# Substitutions in a minibinder against PstB

The target was the bacterial phosphate import ATP-binding protein PstB.

Target sequence: MNSAVRINDLCVCFGQQQVLHNVRLEAPGRGITVLAGRSGSGKTTLLRALNRLNETFFHCRTSGVVELDLGRGLEAIYPAPGVNVRSLAQLRRLVGMVFQTPNVLPVSVERNLALPLEVVAGLSEKERGRKTEAALMSVGLWEEVKDRLDMPAERLSGGQQQRLCLARALALEPAMLLLDEPTASLDVHATAEIEELLLRLACEYPLLVVSHNPEQAVRLGERLVIMVDGHVRQVFERGQVDGEAVARALADAD

Starting binder: SLAELIRIFKTWLRQLRAQARQFQRQGGGFDFDFFFGDDDDDDDDFDFDDFNLPFFDDDGDNEDLYQLYEGLLNFIILFNLIKEALERRR

All structures and changes in binding described here were computed, not measured.

## Trial 1: F35H, F48I, L73M

Binder Phe35 rested on target Phe58, Phe48 made no lasting contact, and Leu73 lay against target Leu53, Phe57 and Phe99. Computed binding held about level, and the starting binder remained the working design. Met73 kept leucine's partners and added Arg48, while His35 lost Phe58, suggesting that this aromatic contact was dispensable.

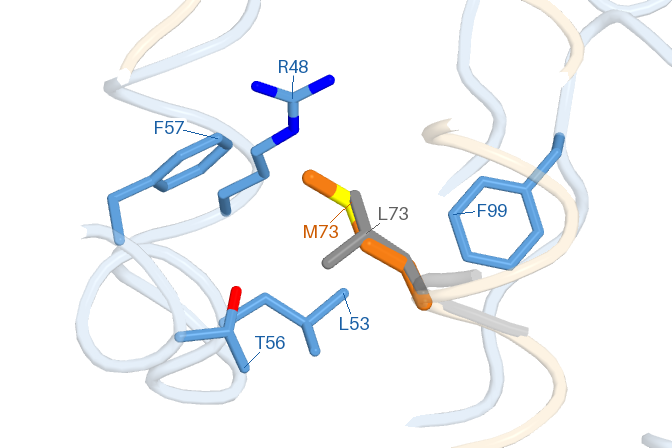
L73M near target Arg48, Leu53, Phe57 and Phe99, with the old side chain gray, the new one orange and target residues blue. Each close-up shows one of several predicted models, with close polar atoms joined by dashes; a bond that most other predictions lack is treated as absent in the text.

## Trial 2: I77Y

Binder Ile77, in helix 3, touched target Leu53, Arg92 and Phe99. Computed binding went up, and this became the working design. Tyr77 packed against Arg92, Met97 and Phe99 and hydrogen-bonded to the Met97 backbone. The site probably suited a ring tipped with a polar group.

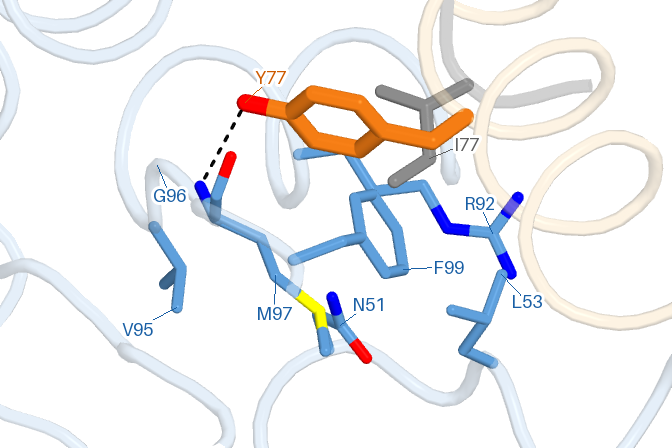
I77Y among target Leu53, Arg92, Met97 and Phe99.

## Trial 3: S1H, D58N, Y77W

The backbones of binder Ser1 and Asp58 hydrogen-bonded to target Glu118 and Ser39, respectively, and Tyr77 to the Met97 backbone. Computed binding went down, so the substitutions were dropped. His1 and Asn58 only grazed their partners. Trp77 traded Met97 and Phe99 for Gly96, Ala169 and a bond to the Arg92 backbone. The larger ring may have fitted poorly, though any of the three could have been responsible.

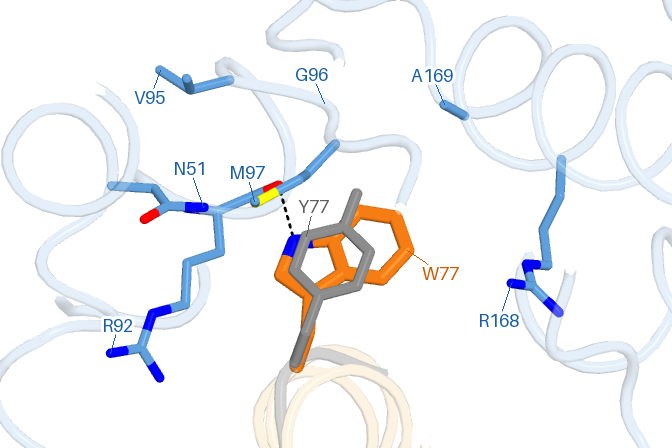
Y77W beside target Arg92, Gly96, Met97 and Ala169.

## Trial 4: L5F, E70K, I76L

Binder Leu5 touched target Leu115 and Val119, and Ile76 touched Thr56. Glu70 hydrogen-bonded to target Thr101 and the Gln100 and Thr101 backbones, close to the like-charged Asp180. Computed binding went down sharply, and the set was discarded. Phe5 kept its partners, while Leu76 scarcely reached Thr56. Lys70 formed salt bridges with Asp180 and Glu181 but gave up the backbone bonds, which may have mattered more than matching charges.

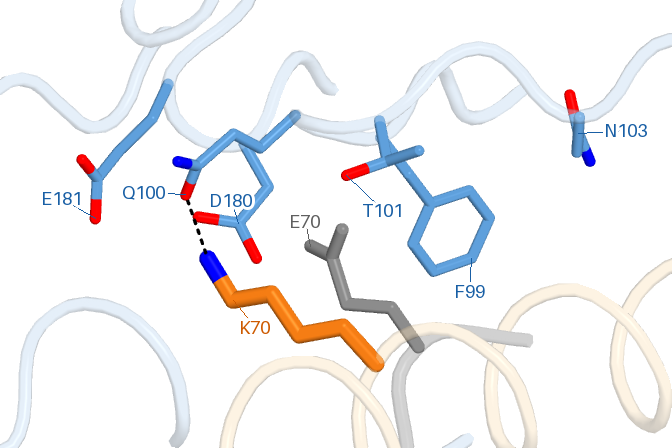
E70K near target Gln100, Thr101, Asp180 and Glu181.

## Trial 5: G71W

Binder Gly71 had no stable target contact. With tryptophan there, computed binding went down, and glycine stayed. Trp71 hydrogen-bonded to target Asn103, but binder Tyr66 lost its bond to Gln100. The added bulk perhaps disturbed the seating of helix 3.

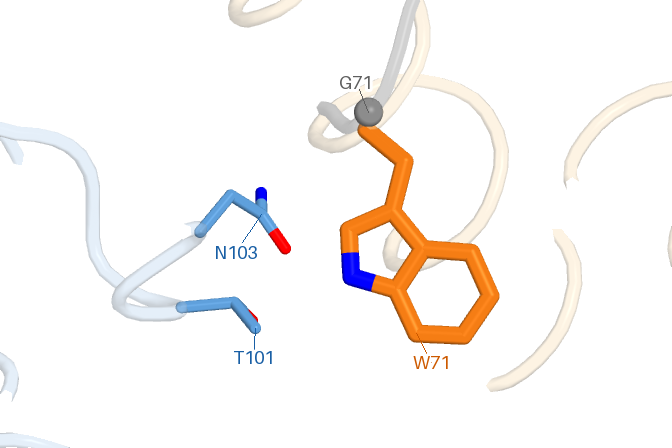
G71W beside target Thr101 and Asn103.

## Trial 6: L78R

Binder Leu78 leaned on target Arg168. Computed binding went down steeply, and leucine was retained. The variant could not be placed reliably on the target, so its contacts were unknown. Repulsion between the two arginines was a plausible cause.

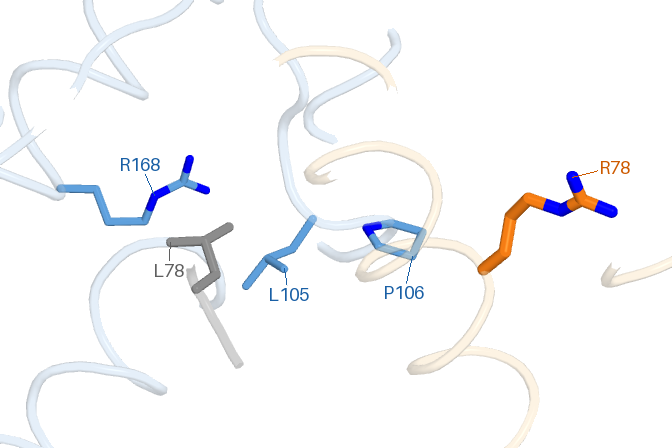
L78R laid onto the earlier design's pose, near target Leu105, Pro106 and Arg168.

## Trial 7: N80Q, L81E

Binder Asn80 touched target Leu88, Ala89 and Arg92 and hydrogen-bonded to the Ala89 backbone. Leu81 lay along Arg92 and Arg93. Computed binding went down, and neither substitution was kept. Gln80 bonded to Arg92 instead, while Glu81 merely brushed Ala89 and Val119. Despite their charge, these arginines may have served better as packing surfaces, since their side chains have nonpolar stems.

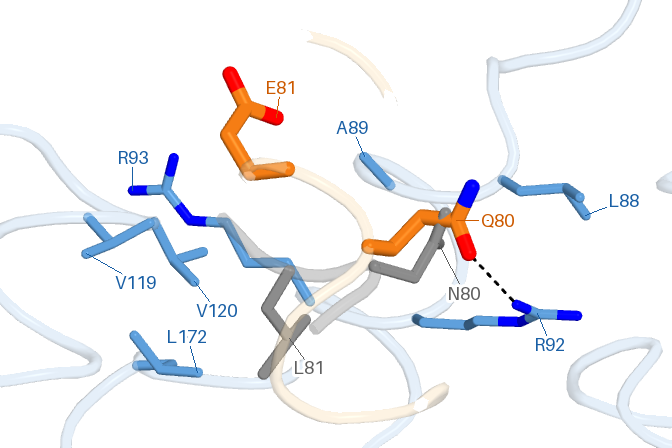
N80Q and L81E near target Leu88, Ala89, Arg92 and Arg93.

## Trial 8: L5K

Binder Leu5, in helix 1, covered target Leu115 and Val119. Lysine sent computed binding far down and was rejected. Lys5 kept Leu115 and formed a salt bridge with Glu118, but left Val119, and binder Glu4 lost its salt bridge with Arg111. The new ion pair apparently could not repay those losses.

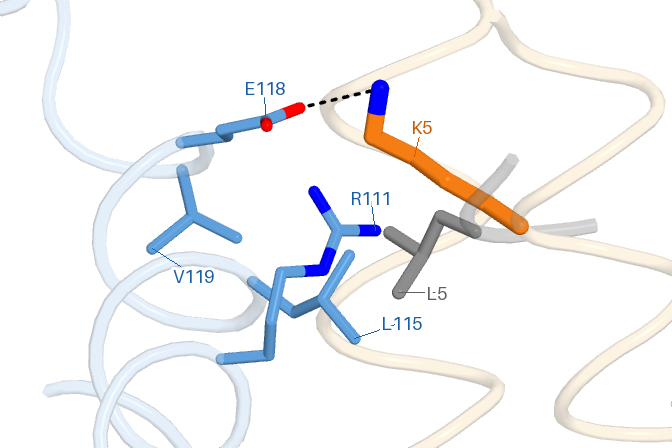
L5K among target Arg111, Leu115, Glu118 and Val119.

## Trial 9: L2I

Binder Leu2 sat against target Val119. Computed binding was essentially unchanged, as was the working design. Ile2 made the same contact, so either branched shape seemed adequate.

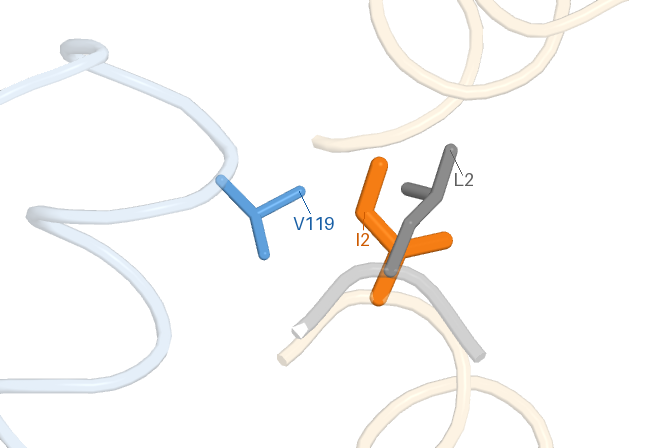
L2I beside target Val119.

## Trial 10: F55Y, Y77M

Binder Phe55 nestled among target Phe14, Gln17, Val19 and Phe57, while Tyr77 touched Arg92, Met97 and Phe99. Computed binding went down, and the pair was set aside. Tyr55 kept the same neighbors. Met77 packed against Leu53, Met97 and Phe99 but lacked tyrosine's hydrogen bond to Met97, making it the likelier, though unproven, cause.

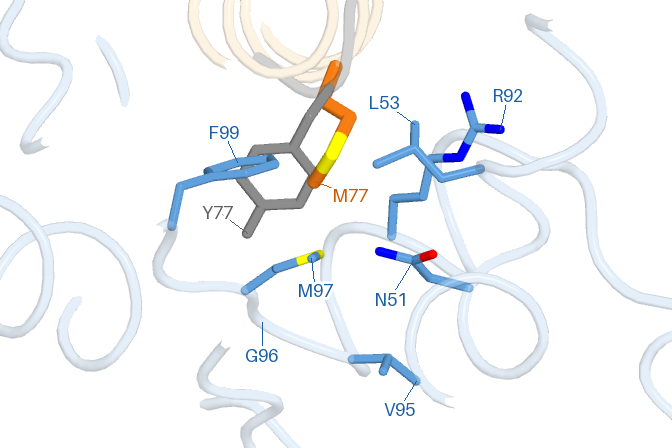
Y77M among target Leu53, Arg92, Met97 and Phe99.

## Trial 11: S1P, N74F

Binder Ser1 bonded through its backbone to target Glu118, and Asn74 touched Phe99 and Asn103. Computed binding went down, leaving the working design as it was. Pro1 touched Glu118 without the hydrogen bond. Phe74 additionally reached Leu105 and Arg168, while binder Leu78 lost Arg168, so the ring may simply have displaced a neighbor.

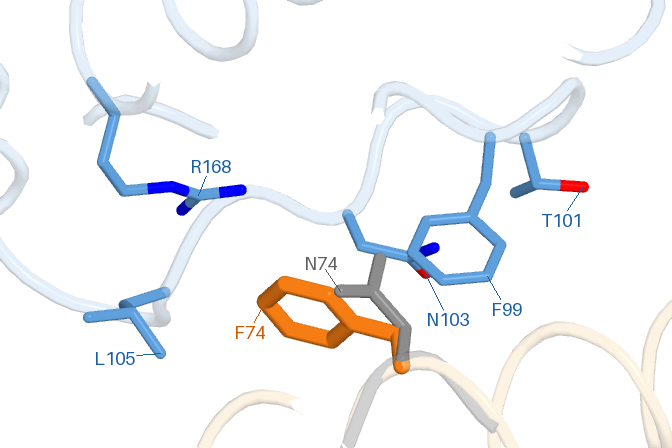
N74F near target Phe99, Asn103, Leu105 and Arg168.

## Trial 12: L53I, L81I

Binder Leu53 touched target Thr56 and Phe57 and paired backbones with Phe58. Leu81 lay along target Arg92 and Arg93. Computed binding went up, and both substitutions entered the working design. Ile53 kept Phe57 and the backbone pairing but lost Thr56, while Ile81 added Val120. That extra nonpolar contact may have helped, although neither substitution was tested alone.

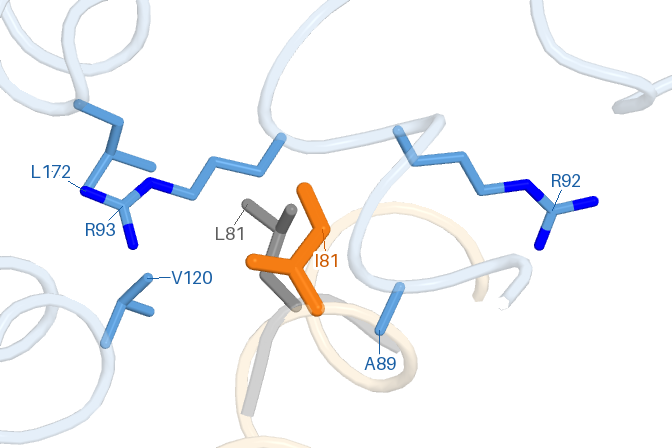
L81I among target Arg92, Arg93 and Val120.

## Trial 13: D57P

Binder Asp57, in a loop, only skimmed target Gly40. Computed binding went down with proline, which was not kept. Pro57 grazed Gln17, while binder Phe55 lost Gln17 and Asp58 lost its backbone bond to Ser39. Proline restricts the backbone and probably shifted the surrounding loop.

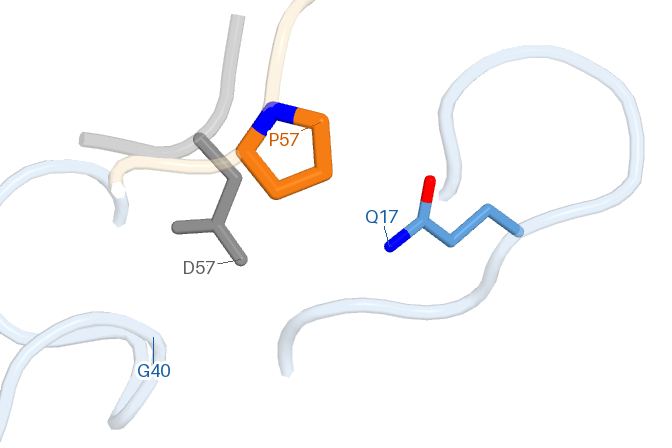
D57P near target Gln17 and Gly40.

## Trial 14: Q15V

Binder Gln15 made glancing contact with target Pro106. Computed binding stayed about the same, and glutamine remained. Val15 had no persistent contact, consistent with a position at the fringe of the interface.

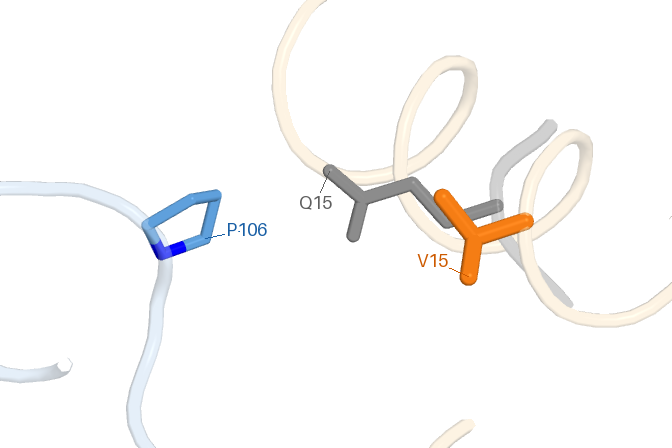
Q15V near target Pro106.

## Trial 15: D58Y, E70Y

Binder Asp58 bonded through its backbone to target Ser39. Glu70 packed against Phe99 and Gln100 and hydrogen-bonded to Thr101 and the Gln100 and Thr101 backbones. Computed binding went down, and both acids stayed. Tyr58 preserved the Ser39 bond. Tyr70 kept the packing and bonded to Asp180 but, like lysine, lost the backbone bonds, again suggesting that they mattered.

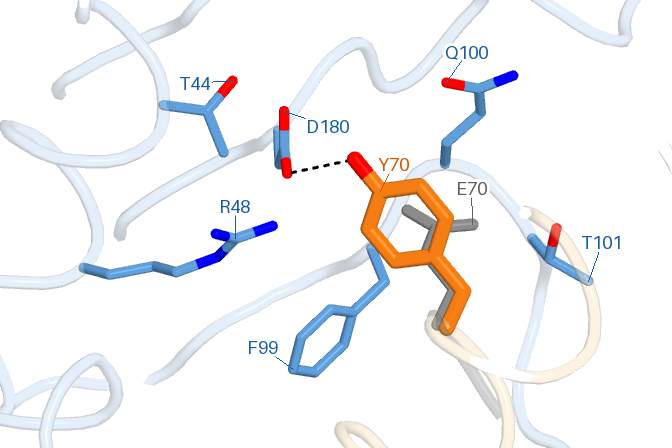
E70Y near target Phe99, Gln100, Thr101 and Asp180.

## Trial 16: I8V, I82Y, L86A

Binder Ile8 touched target Pro106 and Val107, while Ile82 and Leu86 both touched Val119. Computed binding went up, and all three joined the working design. Val8 added Leu105 and Leu115, Tyr82 spread across Pro116, Val119 and Val120, and Ala86 largely withdrew. Binder Phe9 also reached Leu105. The smaller valine may have let helix 1 settle closer while tyrosine covered more nonpolar surface, but their contributions could not be separated.

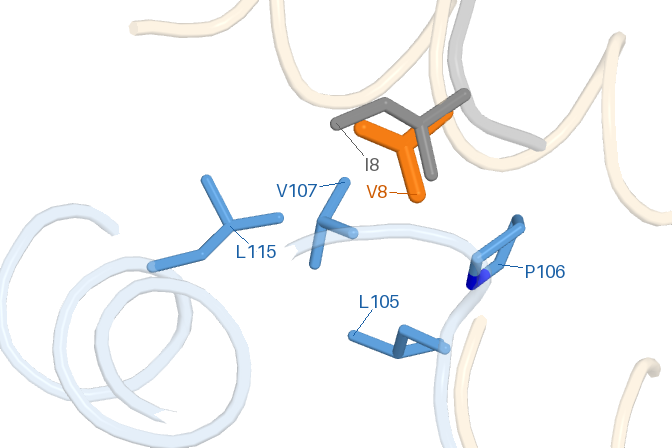
I8V among target Leu105, Pro106, Val107 and Leu115.

## Trial 17: V8Y, W12N, A86E

Binder Val8 touched target Leu105, Pro106, Val107 and Leu115, Trp12 covered Asn103, Leu105 and Pro106, and Ala86 hardly met Val119. Computed binding went down by a wide margin, and the set was abandoned. Tyr8 retained only Pro106, Asn12 and Glu86 made no lasting contacts, and binder Leu5 lost Val119. The unravelling of helix 1's nonpolar packing was the likely reason.

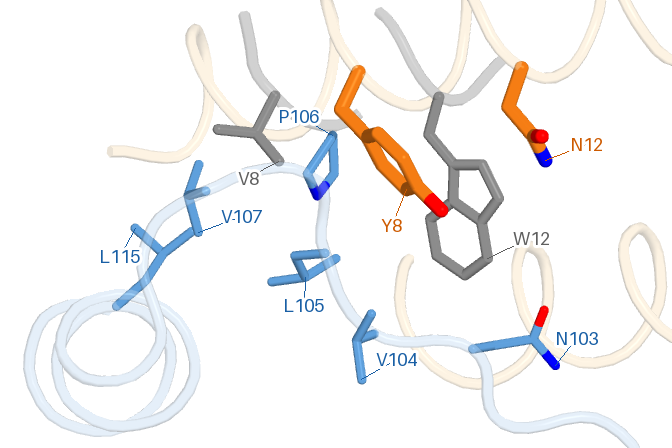
V8Y and W12N near target Asn103, Leu105, Pro106, Val107 and Leu115.

## What the predictions favor

The best design came from trial 16 and carried I8V, L53I, I77Y, L81I, I82Y and L86A. Its computed binding was far above that of the starting binder, and its interface was confidently predicted.

Final binder: SLAELIRVFKTWLRQLRAQARQFQRQGGGFDFDFFFGDDDDDDDDFDFDDFNIPFFDDDGDNEDLYQLYEGLLNFIYLFNIYKEAAERRR

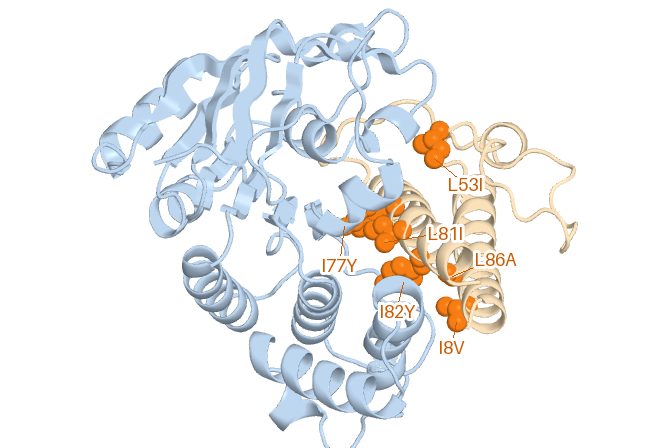
The final complex, with the target pale blue, the binder pale orange and side chains that differ from the start as orange spheres.

On binder helix 3, the predictions favored tyrosine at 77, packed between target Arg92 and Phe99 and bonded to the Met97 backbone. It was the only gain traced to a single substitution. They also favored Glu70 bonding to the target's Gln100 and Thr101 backbones, even with Asp180 nearby.

The other preferences were mostly for nonpolar packing, and several rested on grouped substitutions. Binder Leu5, Val8 and Trp12 suited the target surface formed by Leu105, Pro106, Val107, Leu115 and Val119, while Ile81 and Tyr82 suited the area around Val120. In the binder's loop, Ile53 and Phe55 lay against target Phe57, with Ile53 also pairing backbones with Phe58.

The predictions argued against positive charge at binder positions 5 and 78, tryptophan at 71 and proline at 57. Less certainly, they disfavored glutamate at 81 and large rings at 8 and 74. New salt bridges or hydrogen bonds often failed to raise computed binding when they came at the expense of existing packing or backbone bonds.